Interviewer: The target is a DUF6176 family protein from Lactobacillaceae: MLELEGFPIFSNKIEKAKDWMAFLKTNQKAVNRTLINENMVSEQIFSLTINNTFYLCWYSQQTKPSQPVQQSTDPVDIKHVQFWNECVDNSKPTLKFKLENSFTPT

The starting binder is a nanobody: QVQLQESGGGLVQAGGSLRLSCTVSGRTDNILALGWFRQAAGKGREFVAAMGWISGITYHTDSVKGRFTISKDSAKNTMYLQMNSLKPEDTAVYYCAHQALGKSGLRLSSYTNWGQGTQVTVSS

Predicted structure:
């Protein structure tokens, strides 16, 4: 299942959000273990700014449902959830996307 | 629908303690986590602490680590925030919020249901 969703970031937390993305990149081995445990084929994180709101957008492909990352005791996952809680502006709507088509040549 | 009720706010001197409560009612089977957020005058709501409802895993912003402890009483559907060594900068309205199930990978859901808030004032 392919999903895309954009999450607004507090304007005063944009630098912390960049630290968060660097943290995930530095800890790529642990992140990849989490993605395997979550039945993820792939997950990419994009950023954009629309109308002065900075978003982090998750594009993900999952083969079957699994437990949420909040249930992981992996230290990298715990810090990821802390970054999420600090950076995401829950007072603003997310960017929601409907999958219209998906094509795979294999 | 989940409904949240905060209590336990008040006026306290610096170095003092307070215990906040968040009582949950309605549909509790859809709760991934409960969180505490706070809003000082003229600022946005910032994250304070959260607990996974089933997992019990806790998360704290750096400024409150070692001072604030989050816990729950599952029989009462109540989450607590024990606030020790309070500082004037902890002065804010404290909100309880709910994070729903249904996200996986590194992606989470937003906190969407909020209580009415409880005032905490720490005097120097």
């Amino acid at each position: 299942m392919l999903e895309l969703e954009g999450f607004p970031i507090f304007s005063n937390k944009i630098e912390k959000a960049k630290d968060w993305m660097a943290f995930l990149k530095t800890n790529q081995k642990a992140v990849n273990r989490t993605l395997i445990n979550e039945n993820m084929v792939s997950e990419q994180i994009f950023s954009l700014t629309i109308n002065n709101t900075f978003y982090l957008c998750w594009y993900s492909q999952q083969t079957k449902p699994s437990q949420p990352v909040q249930q992981s005791t992996d230290p990298v996952d715990i810090k990821h959830v802390q970054f999420w809680n600090e950076c995401v502006d829950n007072s603003k709507p997310t960017l929601k996307f409907k999958l219209e088509n998906s094509f795979t040549p294999t | 629908q989940v409904q949240l009720q905060e209590s336990g706010g008040g006026l306290v001197q610096a170095g003092g303690s307070l215990r906040l409560s968040c009582t949950v009612s309605g549909r509790t089977d859809n709760i991934l986590a409960l969180g505490w957020f706070r809003q000082a005058a003229g600022k946005g709501r910032e994250f304070v602490a959260a607990m996974g409802w089933i997992s019990g895993i806790t998360y704290h912003t750096d400024s409150v680590k070692g001072r604030f402890t989050i816990s729950k009483d599952s029989a009462k559907n109540t989450m607590y925030l024990q606030m020790n060594s309070l500082k004037p900068e902890d002065t804010a309205v404290y909100y309880c919020a709910h994070q729903a199930l249904g996200k996986s990978g590194l992606r989470l859901s937003s906190y969407t249901n909020w209580g009415q808030g409880t005032q905490v004032t720490v005097s120097s």

Where do they meet?

Designer: The site combines target strands carrying E3, E5, F7 and W58, helices carrying H80, V81 and W84, and a loop around Q70. The nanobody's third variable loop, CDR3, reaches all three regions, while CDR1, CDR2 and the framework add further contacts. Numbering is sequential along each chain rather than by an antibody scheme. All structures and binding outcomes here are computed predictions, not measurements.

Interviewer: The first step edits CDR3: S to H at position 104, G to R at position 105 and L to R at position 106. What happens?

Designer: Predicted affinity rises sharply, and this becomes the running best. Binder S104 hydrogen-bonds to target Q62, whereas H104 bonds to E3 and rests against M40 and Q62. Binder R105 engages target E38 and S72, where glycine offers little. Binder R106 keeps leucine's contact with target H80, adding salt bridges to E43 and D77 and a hydrogen bond to T34. Positive charge plausibly suits this acidic patch, though no edit is isolated.

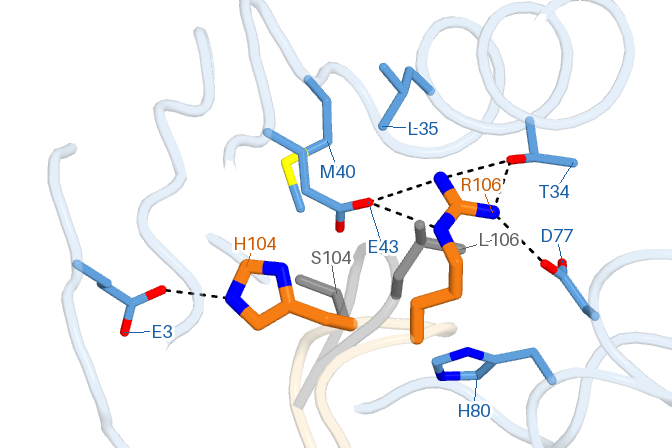
L to R at position 106 and S to H at position 104, with old side chains gray, new ones orange and target residues, including E3, E43 and D77, blue. Each close-up shows one of several predicted models, with close polar atoms joined by dashes; a bond that most other predictions lack is treated as absent in the text.

Interviewer: With those carried forward, what about G to A at position 52 in CDR2, R to V at position 106 and R to N at position 107?

Designer: Predicted binding is greatly reduced. Binder V106 touches target W58 but has neither of arginine's salt bridges. Binder R107 pairs with target E3 and E5 and lies against F7 and W58, while N107 finds no stable partner. The shorter, neutral replacements probably lack both reach and charge.

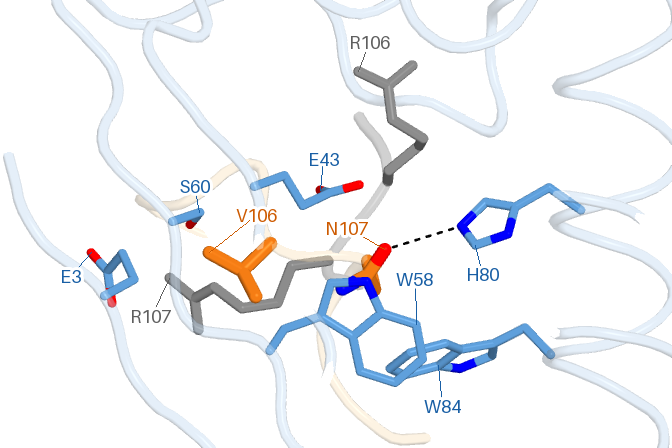
R to V at position 106 and R to N at position 107 near target E3, E43 and W58, with the old binder overlaid on the new pose.

Interviewer: And I to M at position 54, G to R at position 102 and Y to F at position 111?

Designer: Predicted affinity falls. Binder M54 and F111 preserve contacts with target Q70 and N90 respectively, and binder R102 even adds a salt bridge to target E5. Binder R106 gains target E38 but loses V31. These contacts do not readily explain the decline.

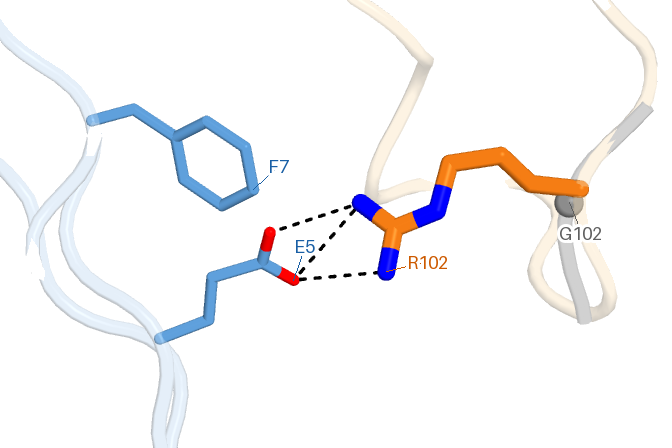
G to R at position 102 beside target E5 and F7.

Interviewer: How about G to L at position 102, R to Y at position 105 and L to K at position 108?

Designer: That is predicted to be very damaging, and no reliable binding arrangement emerges. In the running best, binder L108 sits against target V81 and W84, a hydrophobic surface likely to disfavor lysine's charge. The other edits could disturb backbone hydrogen bonds to target V69 and E38.

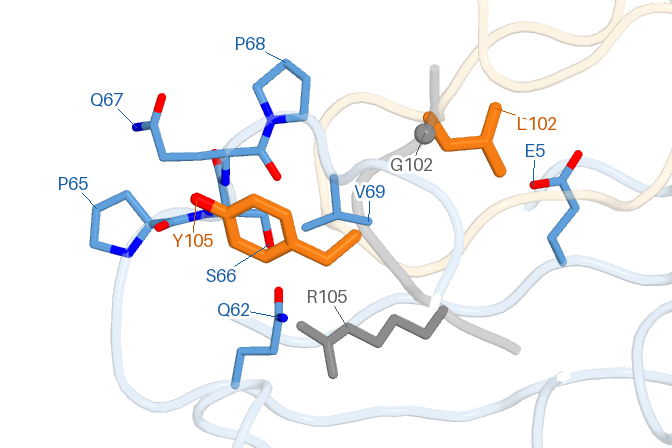
R to Y at position 105 and G to L at position 102, overlaid on the earlier pose near target E5, Q62 and V69.

Interviewer: What comes of L to M at position 101, R to N at position 107 and S to H at position 109?

Designer: Predicted binding drops steeply, leaving the nanobody's placement uncertain. Beforehand, binder L101 touches target P68 and Q70, and binder S109 only grazes target W84. Removing the salt bridges of binder R107 is a plausible cause, but the edits cannot be separated.

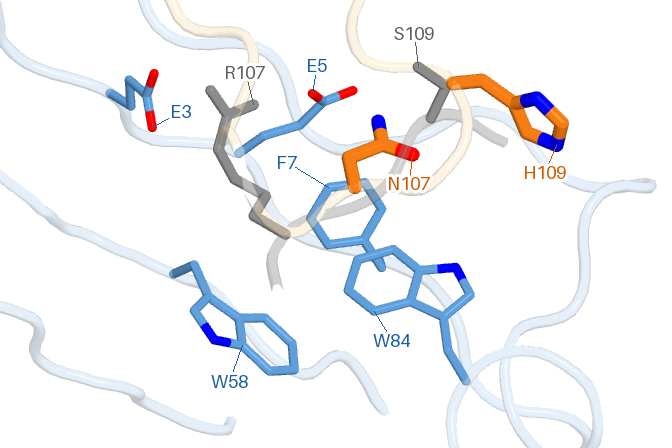
R to N at position 107 and S to H at position 109 near target E3, E5 and W84.

Interviewer: Suppose the step is I to V at position 57, L to I at position 108 and Y to F at position 111?

Designer: Modelled affinity falls a long way. Binder V57 keeps target I78 but loses T73, and binder I108 keeps target W84 but loses V81. Binder R107 also gives up its bridge to target E5. Length and branching seem to matter even when the chemistry stays hydrophobic.

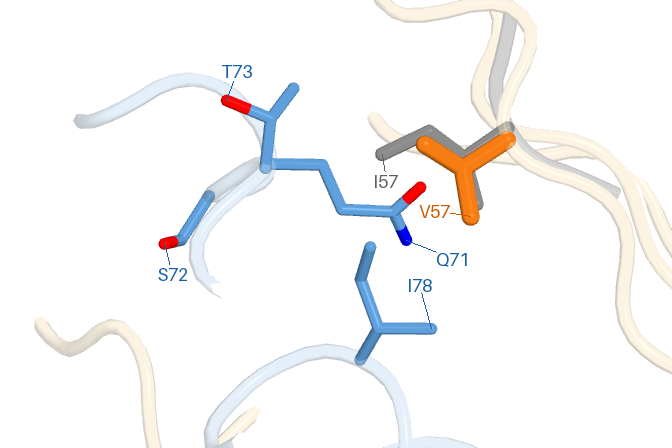
I to V at position 57 beside target T73 and I78.

Interviewer: What about H to S at position 104, R to L at position 106 and S to P at position 110?

Designer: Predicted binding is much reduced, and the pose moves. Binder S104 loses the hydrogen bond to target E3, while binder L106 leaves target E43 and D77 for the strand residues E5, F7 and W58. Binder P110 also meets target F7. The two reverted positions may normally help hold the loop in place.

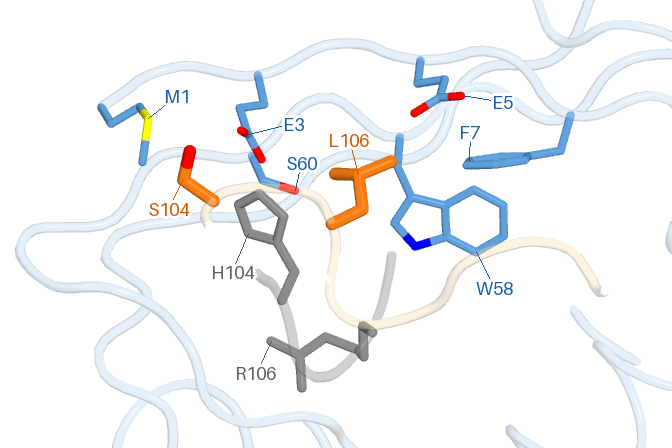
R to L at position 106 and H to S at position 104 near target E3, F7 and W58, with the old binder overlaid on the new pose.

Interviewer: And L to M at position 32 in CDR1, L to F at position 101 and R to Y at position 106?

Designer: Together they are predicted to be strongly damaging. Binder Y106 still meets target V31 and H80 and hydrogen-bonds to T34 and D77, but cannot form salt bridges. Binder F101 loses target Q70, and the backbone bond from binder G102 to target V69 disappears. Either lost charge or loosened loop contacts could be responsible.

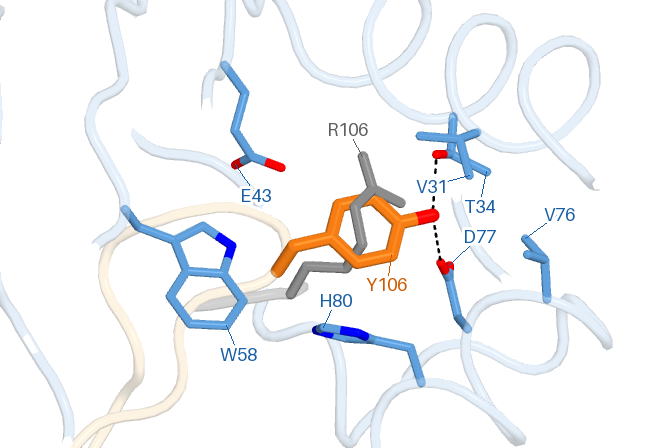
R to Y at position 106 among target T34, E43, D77 and H80.

Interviewer: How do G to S at position 52, R to F at position 105 and R to F at position 106 fare?

Designer: Expected affinity falls heavily, with no trustworthy pose to inspect. Phenylalanines replace two positive side chains near target E38, E43 and D77, probably a poor match for those acids. The serine's part is unclear.

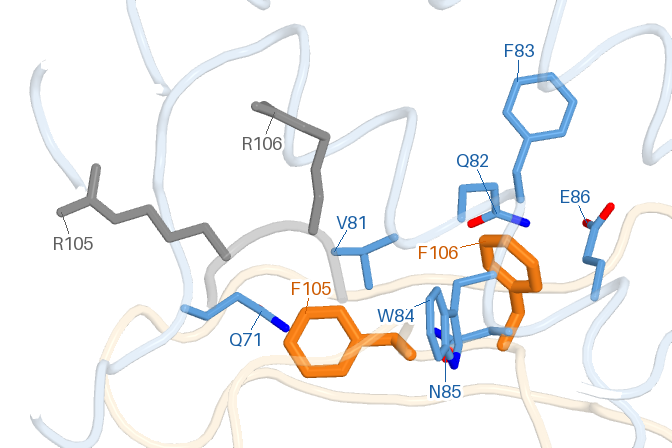
R to F at positions 105 and 106, overlaid on the earlier pose, with target V81, W84 and N85.

Interviewer: Take L to Q at position 32, S to N at position 55 and R to K at position 107. What is the result?

Designer: A large loss of predicted binding. Binder K107 retains both salt bridges and the aromatic contacts, so it offers no obvious explanation. Binder Q32 and N55 both lose target Q71, although N55 bonds to the backbone of target Q70. A poorer fit along that loop may contribute.

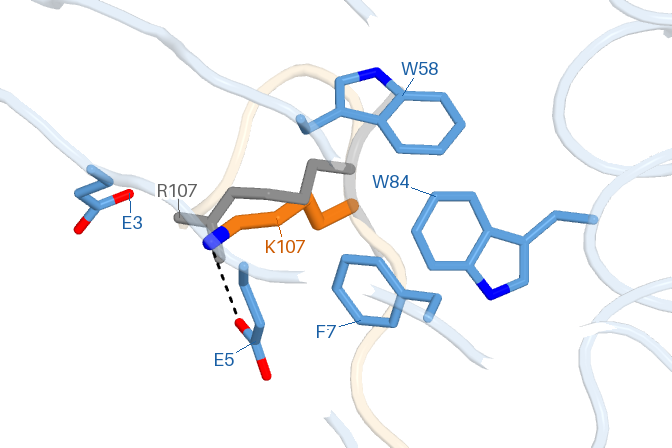
R to K at position 107 beside target E3, E5, F7 and W58.

Interviewer: What follows from G to P at position 102, R to N at position 105 and Y to H at position 111?

Designer: Predicted binding is severely reduced, and the complex is too uncertain to assign contacts. The original residues make backbone hydrogen bonds to target V69, E38 and N90 respectively. Proline restricts the backbone and lacks an amide hydrogen, so it might disrupt the first of these.

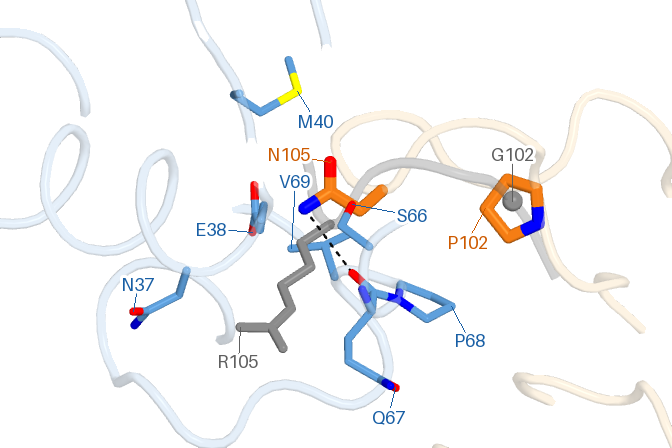
R to N at position 105 and G to P at position 102 near target E38 and V69.

Interviewer: And L to Y at position 32, Y to L at position 59 and K to R at position 103?

Designer: Predicted binding is improved, making this the running best. Binder K103 simply rests against target S66, whereas R103 adds hydrogen bonds there. Binder Y32 keeps target Q70 and Q71, and the smaller binder L59 keeps target V81 and Q82 while releasing Q71 and I78. Binder Y111 gains a hydrogen bond to target N85. The added polar contacts may explain the gain, but the credit belongs to the set.

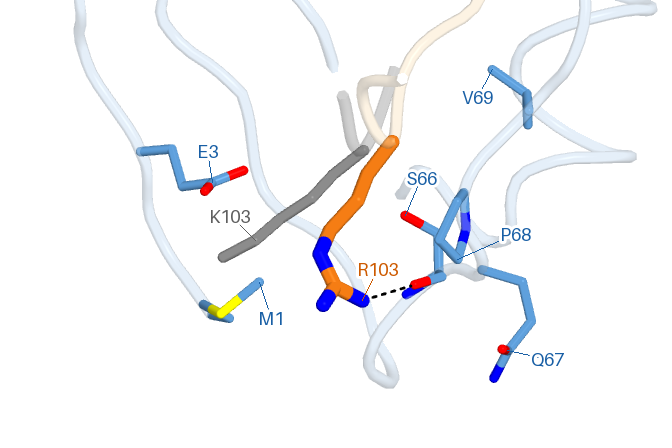
K to R at position 103 beside target S66, Q67 and P68.

Interviewer: From that design, what about G to D at position 52, L to Y at position 101 and L to T at position 108?

Designer: Computed affinity drops sharply, and no dependable pose results. Threonine would probably cover target V81 and W84 less well than leucine. Aspartate adds charge near target Q71 and tyrosine adds bulk near P68, so either could also interfere.

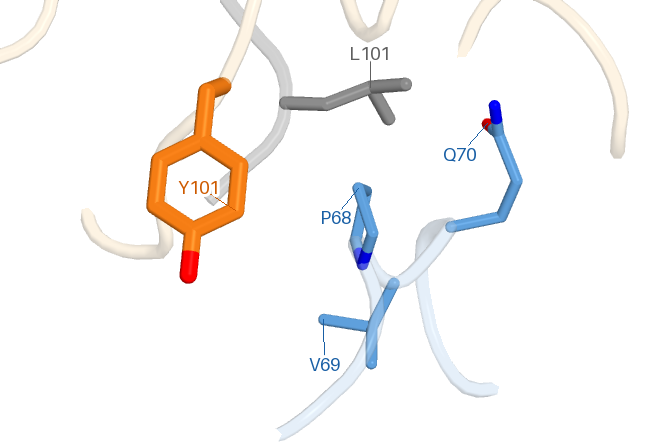
L to Y at position 101, overlaid on the earlier pose near target P68, V69 and Q70.

Interviewer: How about G to F at position 52, I to L at position 54 and Y to V at position 111?

Designer: The step is predicted to be highly damaging. The nanobody repositions, taking binder positions 52 and 54 from target Q71 and Q70 over to N90, N85 and E86. Binder V111 loses tyrosine's hold on target N85 and N90. Added bulk at 52 or the missing ring at 111 could drive the move.

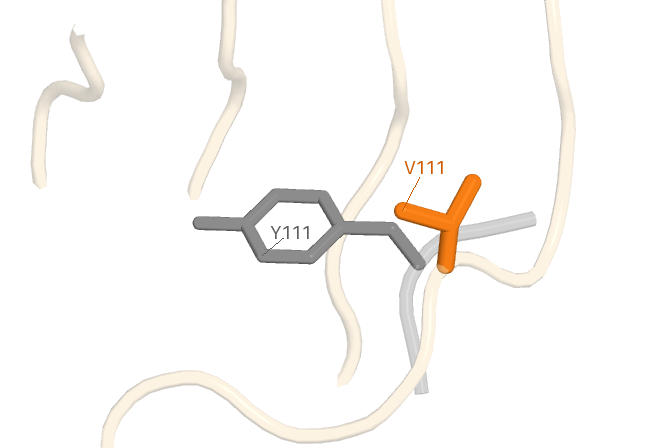
Y to V at position 111, with the old binder overlaid on the new pose and no target residue near enough to draw.

Interviewer: What happens with Y to L at position 32, L to D at position 101 and H to S at position 104?

Designer: Predicted affinity falls greatly. Binder L32 still meets the target loop, but D101 and S104 make no lasting contacts. The likely costs are leucine's packing against target P68 and Q70, and histidine's contacts with target E3 and M40.

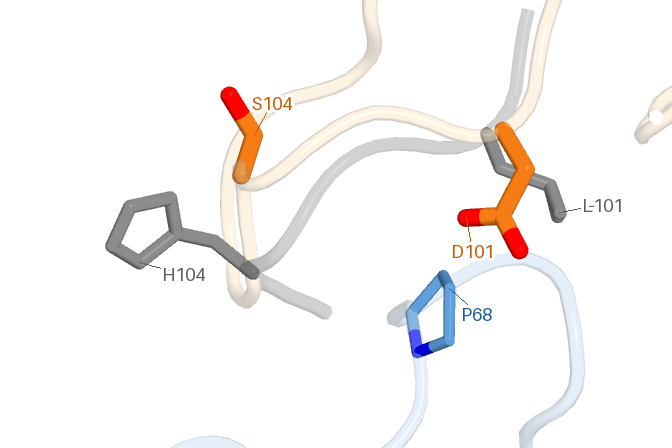
H to S at position 104 and L to D at position 101, with target P68 and the old binder overlaid on the new pose.

Interviewer: And G to T at position 102, R to F at position 107 and S to E at position 110?

Designer: Predicted binding is far weaker, with the pose unresolved. Binder F107 cannot form salt bridges with target E3 and E5, and binder E110 may bring unwelcome negative charge nearby. Threonine could also strain the backbone pairing with target V69.

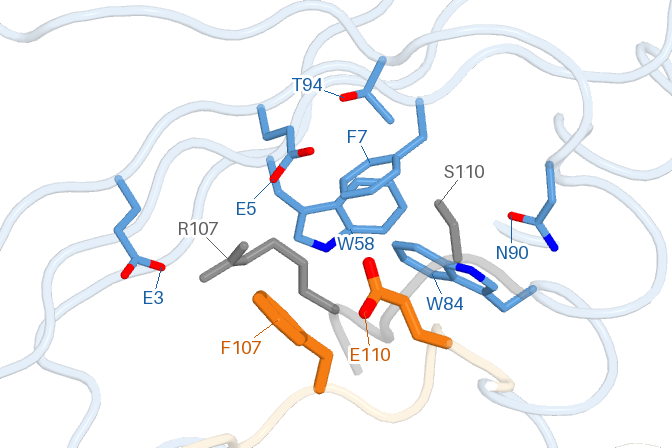
R to F at position 107 and S to E at position 110 near target E3, E5 and F7.

Interviewer: Which design is best overall?

Designer: The one combining H104, R105 and R106 with Y32, L59 and R103. Its interface is confidently modelled, and its predicted binding is greatly improved over the start: QVQLQESGGGLVQAGGSLRLSCTVSGRTDNIYALGWFRQAAGKGREFVAAMGWISGITLHTDSVKGRFTISKDSAKNTMYLQMNSLKPEDTAVYYCAHQALGRHRRRLSSYTNWGQGTQVTVSS

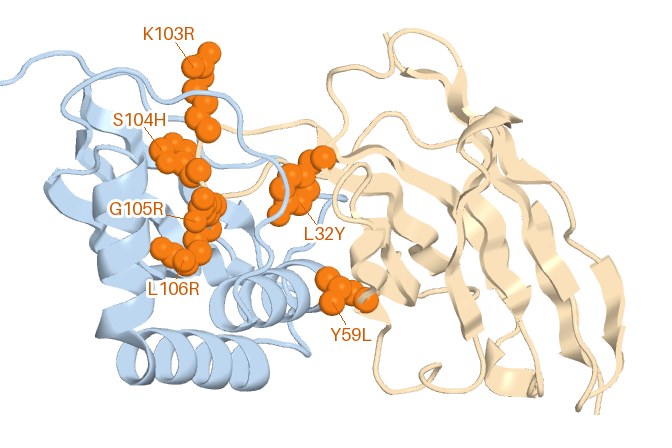
The final complex, with the target pale blue, the binder pale orange and side chains changed from the start as orange spheres.

Interviewer: So what does this target want from a binder?

Designer: The predictions favor a positively charged CDR3, with binder R105 at target E38, R106 at target D77, and R107 across target E3, E5, F7 and W58. They favor hydrogen bonding from binder R103, H104 and Y111 to target S66, E3 and N85 respectively, and glycine at binder position 102, pairing with the backbone of target V69. Hydrophobic shape appears to matter too: binder I57 fits target T73 and I78, L101 fits target P68 and Q70, and L108 fits target V81 and W84.

Because the edits come in groups, each preference is an inference, and an extra salt bridge alone guarantees nothing. The predictions argue against neutralizing binder positions 105 to 107, replacing the glycines at 52 and 102, or putting polar or differently shaped side chains in place of the leucines at 101 and 108.